Q: The target is an HPt domain-containing protein from a hydrothermal vent metagenome: MPESNAIDSNTIASLKEIMGDAFSMLINTFTDDTGKLIHSLTELQQQNDLDVFTRNAHSIKSSSANVGALQLSAIAAVLEARGKNGDISNTSALIEKLSTEFSHACDELNALN

The starting nanobody, numbered sequentially along its chain, is: QVQLVESGGGLVQAGGSLRLSCAASGFTGEIIAMAWYRQAPGKEREWVAAINVFYGLTKYADSVKGRFTISRDNAKNTVYLQMNSLKPEDTAVYYCYVLSGGKYWGQGTQVTVSA

A model of the two together, with the target as the first chain:
Amino acid sequence: MPESNAIDSNTIASLKEIMGDAFSMLINTFTDDTGKLIHSLTELQQQNDLDVFTRNAHSIKSSSANVGALQLSAIAAVLEARGKNGDISNTSALIEKLSTEFSHACDELNALN
Amino acid sequence: QVQLVESGGGLVQAGGSLRLSCAASGFTGEIIAMAWYRQAPGKEREWVAAINVFYGLTKYADSVKGRFTISRDNAKNTVYLQMNSLKPEDTAVYYCYVLSGGKYWGQGTQVTVSA
């Protein structure tokens, strides 16, 4: 029962239509770059590196919205807000949720490639 | 309220240049992509060029590749189309398009290229 998807179908269909054969490059760039940013968050949290944590969460939020990964973007927005407020302790569960949603988004994007 | 304001159209001789602008305002969501389409008299609207906002990736129709350049100014949410080496077949109404949660169209600007 598909009540929700990791990727907004209208957004990704429109993006694929506009970008044509550049769509695969866009998706591969998202998967690679955003994956690296997500993998960085645990260590940044442990180091209490508020500045880099916040910048990376912001980048994840924006890149996710760009490919229609709206749930992923929303989780990243919460992490960005935590960084802006100076409180990134106890973000481990949110980072785990982000990683899981990223995997779901990537599976859906790869199926459309 | 969402607004797309196109400018820069006009009459130009073949071989000339024009620069179109489209200022986008009033969007509450992320702007994902911006594009230019055109419609010549008696023809269907056709895609001309697009730019992905986050990654800056650009794409062009074969008929304009090498002559037209799409670019944008992030600070002003403005997309441009630099049109060089214009041909009479480029004569059309040019429409700005923005993808942001939905599809948004400008009212168009006329480009006329005389022989």

A: Every structure and change in binding described here is predicted, not measured.

Q: Does Tyr55→Arg/Leu57→Asn/Lys59→Ser, all in CDR2, improve binding?

A: No, the prediction is a regression, so the start remains the working design. Arg55 gains a salt bridge to the target's Asp33, but Ser59 gives up the one to Asp21, and polar Asn57 only grazes the target's Met25 and Leu26, where leucine packed. Hydrogen bonds to the target's Asn66 also disappear.

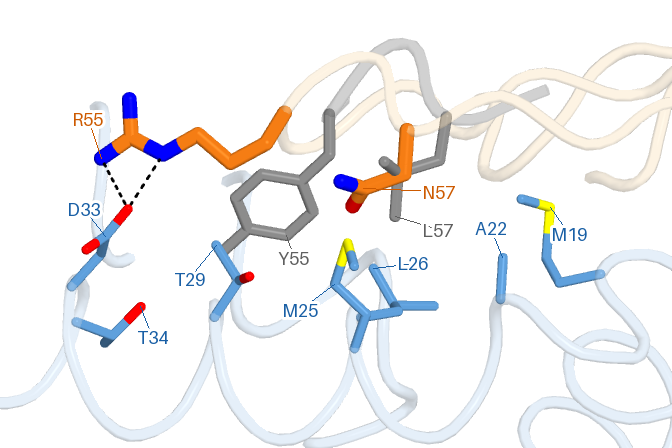
Tyr55→Arg and Leu57→Asn near the target's Met25, Leu26 and Asp33, with old side chains gray, new ones orange and target residues blue. Only one of the repeated predictions is pictured each time, with dashes for its possible hydrogen bonds; the discussion ignores those that don't recur across predictions.

Q: Does Ile32→Met/Tyr55→Thr/Tyr97→Trp, one mutation per CDR, compromise recognition?

A: Yes, severely, in the prediction. The original residues lie against the target's Asn66, Phe30 and Ile18, respectively. The variant has no reliable pose, so contacts cannot explain the loss.

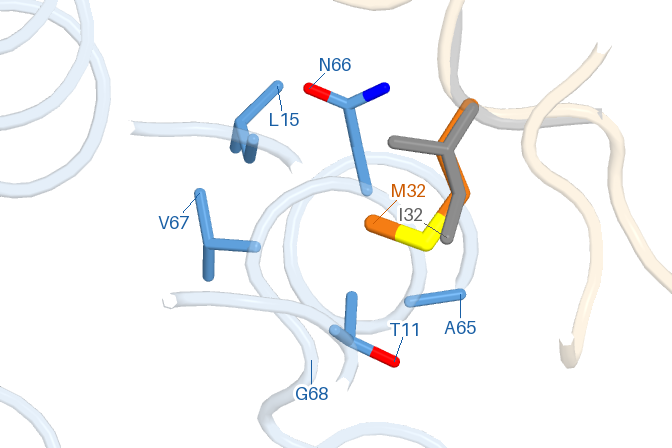
Ile32→Met near the target's Leu15 and Asn66, overlaid on the earlier design's pose.

Q: With Ala50→Tyr/Lys59→Met in CDR2 and Leu99→Thr in CDR3, does the binder hold on any differently?

A: Yes, its predicted hold is far weaker, and its placement is uncertain. Tyrosine may be too large where alanine meets the target's Ile18. Methionine cannot keep the salt bridge to Asp21, and threonine offers the target's Leu15 less nonpolar surface.

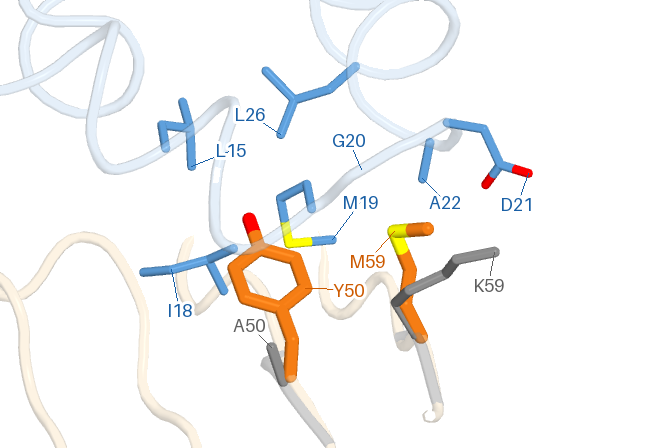
Lys59→Met and Ala50→Tyr near the target's Ile18 and Asp21, superimposed on the earlier pose.

Q: How does Asn52→Ala/Phe54→Tyr/Tyr97→Trp, in CDR2 and CDR3, affect the thermodynamic favourability of binding?

A: It is predicted to rise, and this becomes the working design. Tyr54 keeps phenylalanine's packing on the target's Ser62, Ser63 and Asn66, and adds a hydrogen bond to the backbone of Ser59. Ala52 gives up a bond to Asn66 but still touches the target's Met19, while Trp97 covers Ile18 as tyrosine did. The binder's Tyr55 now bonds to Asp33. No single mutation can be credited.

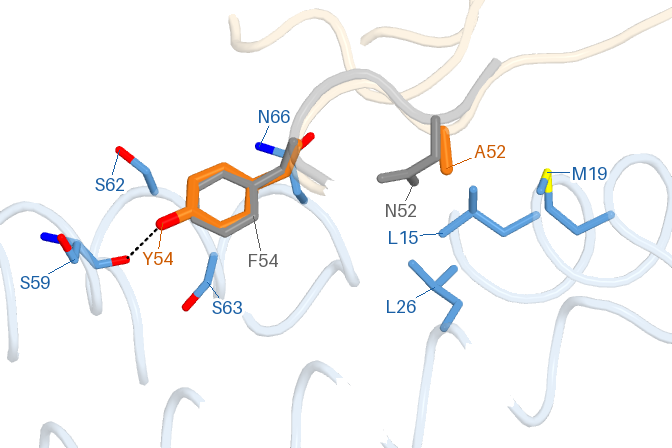
Phe54→Tyr and Asn52→Ala beside the target's Met19, Ser59 and Asn66.

Q: Is Ile32→Met/Tyr54→Phe/Leu57→Asn an improvement?

A: No, a large predicted regression. Without the hydroxyl, Phe54 loses the bond to the target's Ser59, and the neighbouring Tyr55 leaves Asp33. Asn57 loses the target's Met25, while Met32 trades its Leu15 for Thr11.

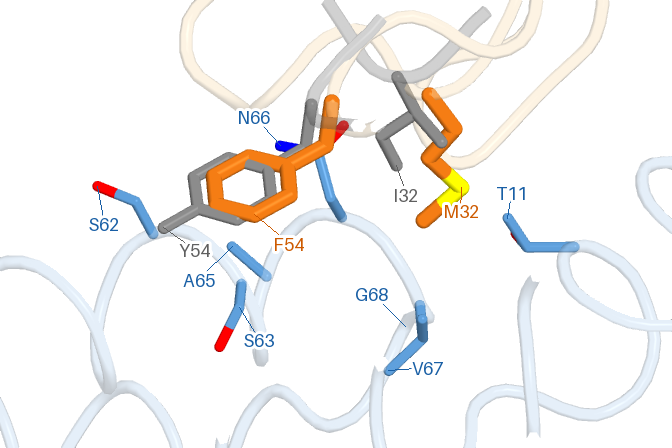
Tyr54→Phe and Ile32→Met near the target's Thr11, Ser62 and Asn66.

Q: Does Tyr54→Leu/Lys59→Leu/Leu99→Gln compromise recognition?

A: Yes, modelled recognition suffers greatly. Leu54 reaches the target's Leu26 and Phe30, but neither new leucine can keep the old polar links to its Ser59 and Asp21. Gln99 bonds to the target's Asn10 backbone and Ser14 while leaving Leu15. These new contacts apparently cannot replace the old.

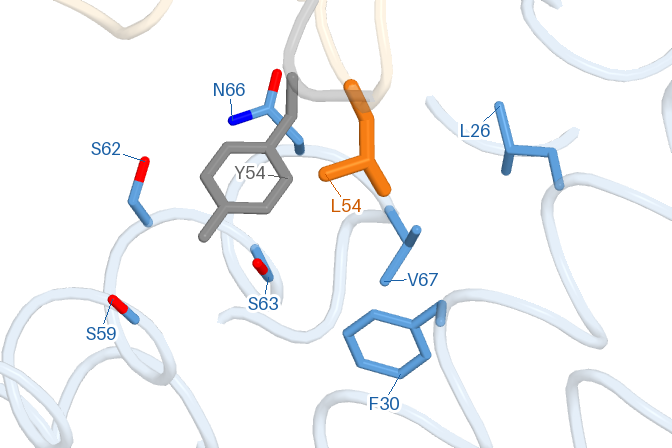
Tyr54→Leu among the target's Leu26, Phe30 and Ser59.

Q: Does Ala52→Trp/Tyr54→Asn change the binder's hold?

A: Yes, it is expected to weaken sharply. Trp52 extends beyond the target's Met19 to Leu15 and Leu26, but the short Asn54 retains only Asn66, and Tyr55's bond to Asp33 goes. The added bulk may displace the loop.

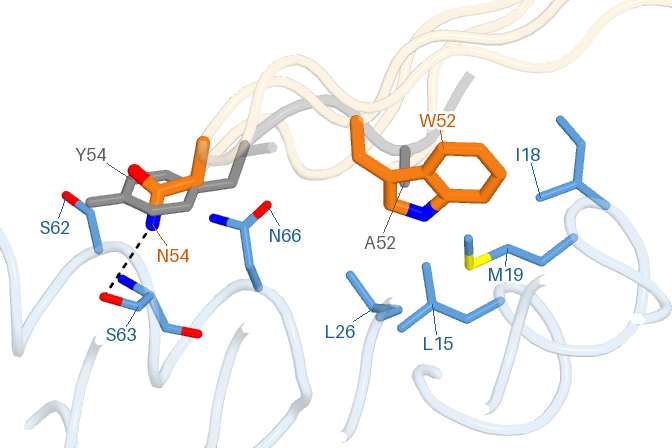
Tyr54→Asn and Ala52→Trp near the target's Met19, Leu26 and Asn66.

Q: What does Tyr54→Gln/Lys59→Val/Leu99→Tyr do to the favourability of binding?

A: The computed favourability falls steeply. Gln54 and Tyr99 find no lasting contact, abandoning the target's Ser62 patch and its Ser14 and Leu15. Val59 touches the target's Met19 and Leu26 but has no charge for Asp21.

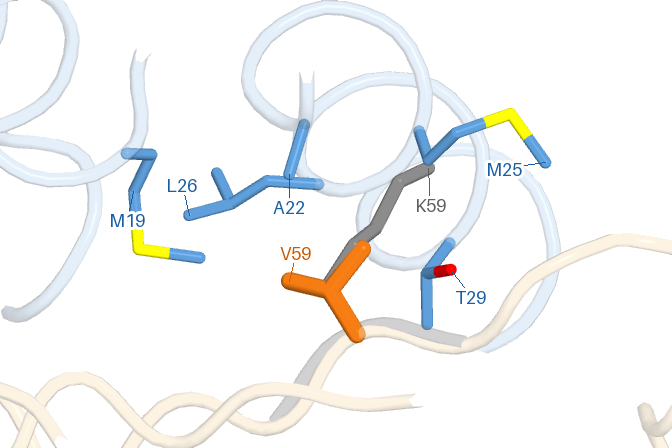
Lys59→Val near the target's Met19 and Leu26, with the old binder laid onto the new pose.

Q: Does Ile32→Lys/Leu57→Ile, in CDR1 and CDR2, improve binding?

A: Yes, a predicted improvement, and it becomes the working design. Ile57 keeps the target's Met25 and Leu26 and adds Met19, so its branched shape seems to suit this nonpolar patch. Lys32 trades the target's Leu15 for Thr11 and stays on Asn66, which gains a hydrogen bond from the backbone of the binder's Ile31. Either mutation could be responsible.

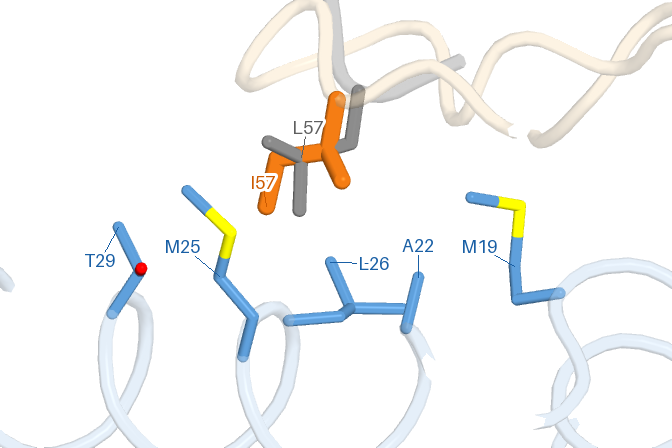
Leu57→Ile against the target's Met19, Met25 and Leu26.

Q: Does Lys32→Leu/Ala50→Trp/Thr58→Gly compromise recognition?

A: Yes, heavily, by prediction, and no dependable pose emerges. Lys32 lay on the target's Thr11 and Asn66, while Thr58, in CDR2, only brushed Met19. Tryptophan may crowd the target's Ile18, and glycine may loosen the loop.

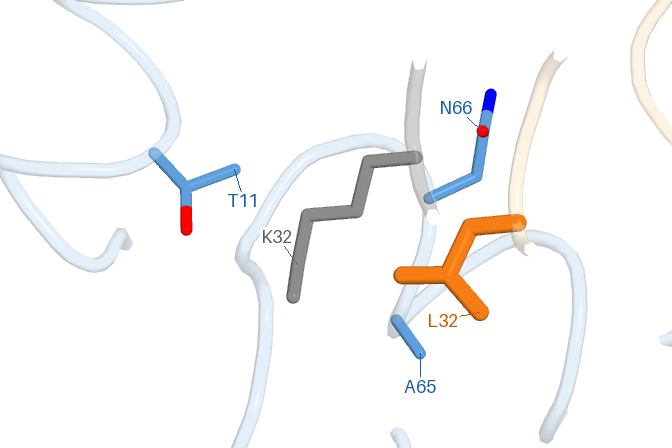
Lys32→Leu near the target's Thr11 and Asn66.

Q: With Ile51→Tyr/Tyr54→His/Tyr55→His in CDR2, is the hold any different?

A: Yes, the modelled hold is much poorer. His55 still bonds to the target's Asp33 but leaves Phe30, and His54 touches Phe30 and Ser63 without bonding to Ser59. Tyr51 loses isoleucine's faint touch on Met19. The smaller rings may fill this surface less well.

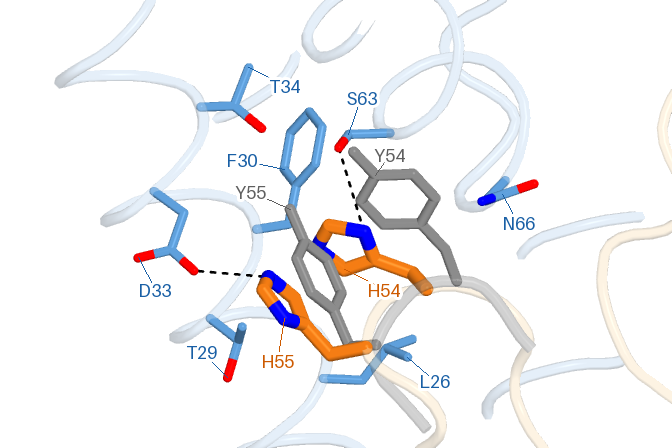
Tyr54→His and Tyr55→His near the target's Phe30, Asp33 and Ser63.

Q: How does favourability respond to Ile51→Gly/Tyr55→Leu?

A: It is predicted to drop. Gly51, like isoleucine, just skims the target's Met19. Leu55 keeps only Thr29 and cannot bond to Asp33. The binder's Tyr54 picks up the vacated Phe30, apparently without making up the difference.

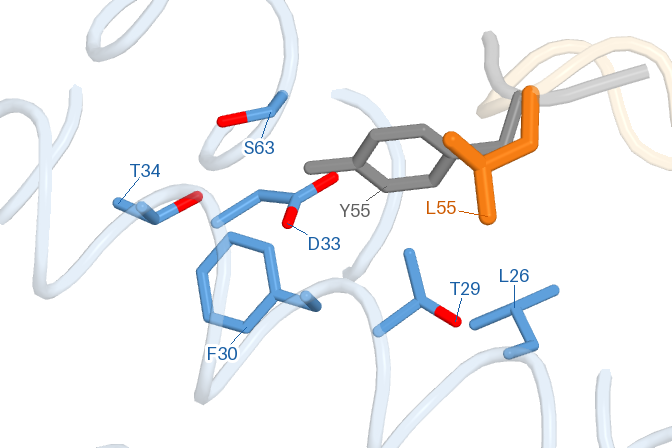
Tyr55→Leu beside the target's Thr29, Phe30 and Asp33.

Q: Does Glu30→Gln/Ala50→Asp/Leu99→His, across the three CDRs, improve binding?

A: No, predicted binding is far worse, with no trustworthy pose. Glu30 hardly met the target, but Asp50 would put a charge against its nonpolar Ile18, and His99 a polar ring against Leu15. Either could be costly.

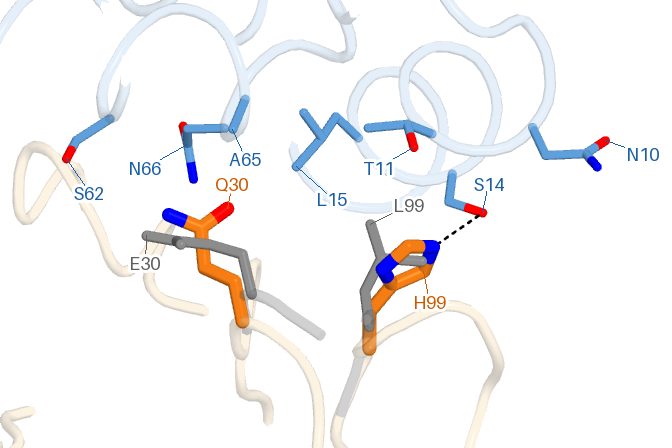
Leu99→His and Glu30→Gln near the target's Ser14, Leu15 and Ser62.

Q: Does Tyr55→Arg/Ile57→Lys compromise recognition?

A: Yes, the predicted loss is large. Arg55 forms a salt bridge to the target's Asp33 but sheds the packing on Thr29 and Phe30. Lys57 loses Met25 and brings charge to a nonpolar patch. Pairing with Asp33 seems insufficient by itself.

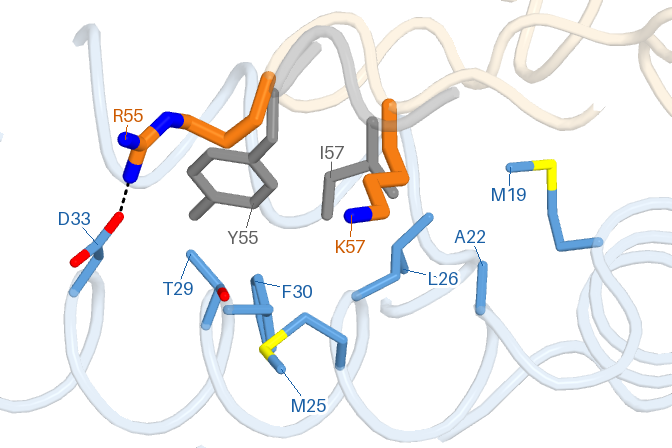
Ile57→Lys and Tyr55→Arg near the target's Met25, Leu26 and Asp33.

Q: Does the binder hold on differently with Ala52→Asn/Tyr54→Leu?

A: Yes, it is predicted to hold less well. Asn52 touches the target's Met19 and Leu26 just as alanine does. Leu54 loses Ser62 and the Ser59 bond, and Tyr55's bond to Asp33 goes too, suggesting that one tyrosine helps position the other.

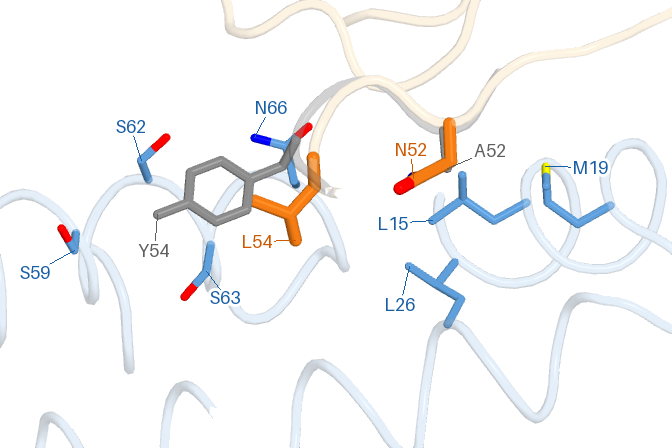
Tyr54→Leu and Ala52→Asn near the target's Met19, Ser59 and Ser62.

Q: How does Glu30→Asp/Ala52→Val/Trp97→Tyr affect favourability?

A: The computed favourability declines. Asp30 stays peripheral, Val52 keeps the target's Met19 and Leu26, and Tyr97 keeps Ile18, so these contacts explain little. However, the binder's Ala35 and framework Tyr37 leave Ile18, perhaps reflecting a looser fit around it.

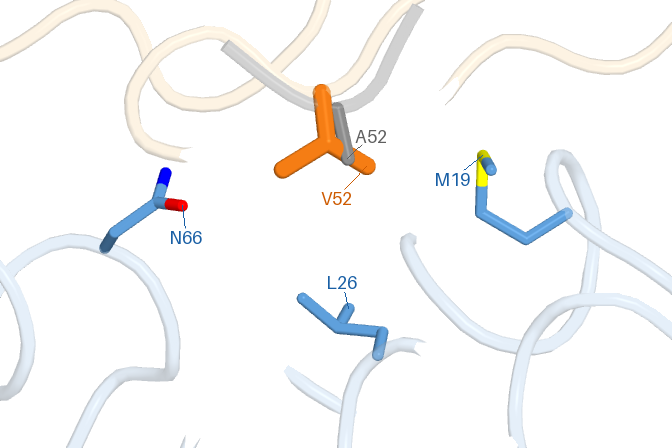
Ala52→Val beside the target's Met19 and Leu26.

Q: Is Ile51→Val/Tyr55→His an improvement?

A: No, a large regression is predicted. His55 again keeps the bond to the target's Asp33 while losing Phe30, and Val51 has no steady partner. The binder's Tyr54 shifts from Ser62 toward Phe30, as though the loop has slipped.

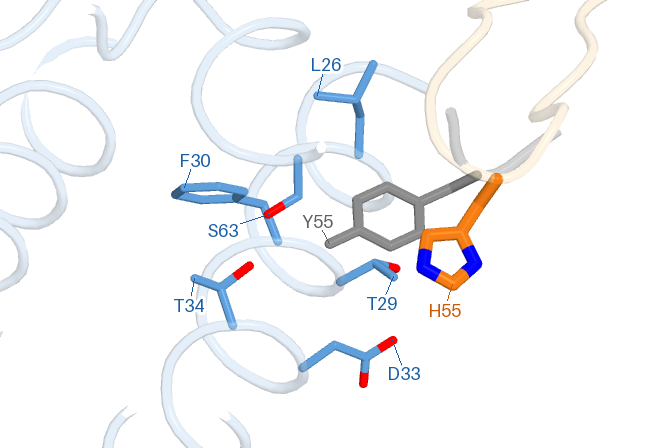
Tyr55→His near the target's Thr29, Phe30 and Asp33.

Q: Does Glu30→Asn/Lys103→Trp, in CDR1 and CDR3, compromise recognition?

A: Yes, predicted recognition is much worse. Position 30 is marginal before and after, but Trp103 replaces a salt bridge to the target's Glu17 with a glancing touch on Ser14. The lost charge pair is the likelier cause, although Ile31's bond to Asn66 also goes.

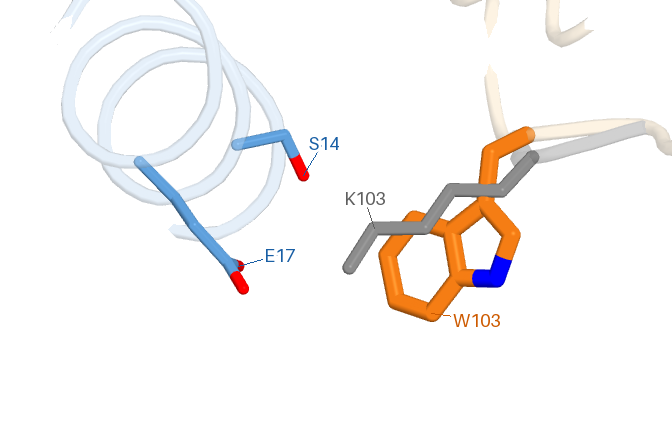
Lys103→Trp near the target's Ser14 and Glu17.

Q: Does Ile31→Leu/Tyr55→Gln, in CDR1 and CDR2, alter the hold?

A: Yes, the expected hold is far weaker. Leu31 loses the backbone bond to the target's Asn66. Gln55 lies on Leu26 and Thr29 but misses Phe30 and Asp33, both of which tyrosine engaged.

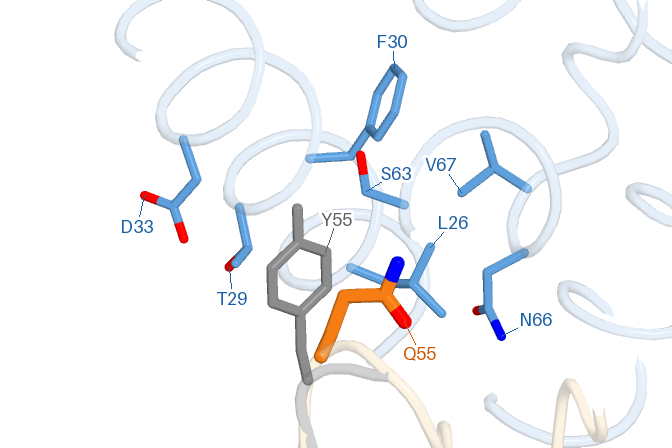
Tyr55→Gln among the target's Leu26, Thr29, Phe30 and Asp33.

Q: Which design is best overall?

A: The working design carrying Ile32→Lys/Asn52→Ala/Phe54→Tyr/Leu57→Ile/Tyr97→Trp has a confidently modelled interface and is predicted to bind far better than the start: QVQLVESGGGLVQAGGSLRLSCAASGFTGEIKAMAWYRQAPGKEREWVAAIAVYYGITKYADSVKGRFTISRDNAKNTVYLQMNSLKPEDTAVYYCWVLSGGKYWGQGTQVTVSA

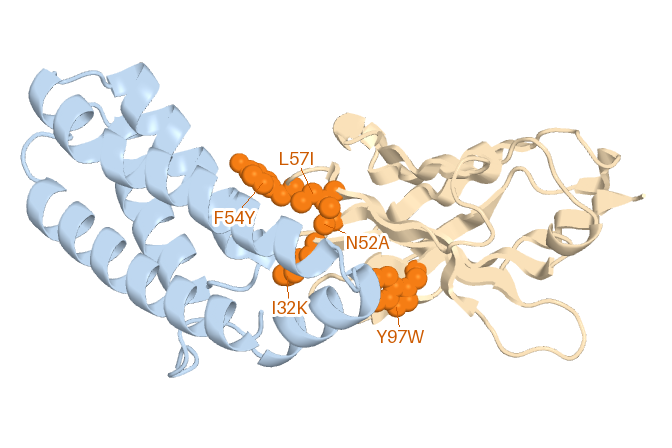
The final complex, with the target pale blue, the binder pale orange and side chains that differ from the start as orange spheres.

Q: What does this target want from a binder?

A: The predictions favour two tyrosines in CDR2, each combining ring packing with a hydrogen bond: Tyr54 to the target's Ser59 backbone and Tyr55 to Asp33. They favour nonpolar cover for the target's Leu15, Ile18, Met19, Met25 and Leu26, supplied by small Ala50 and Ala52, aliphatic Ile57 and Leu99, and aromatic Trp97. The binder's Lys59 and Lys103 pair with the target's Asp21 and Glu17, while Ile31 and Lys32 hold CDR1 against Asn66.

The predictions disfavour bulk or charge at binder position 50, polar residues at 57 and 99, and replacing Tyr54, Tyr55, Lys59 or Lys103. Because the mutations always come in groups, each of these preferences is an inference.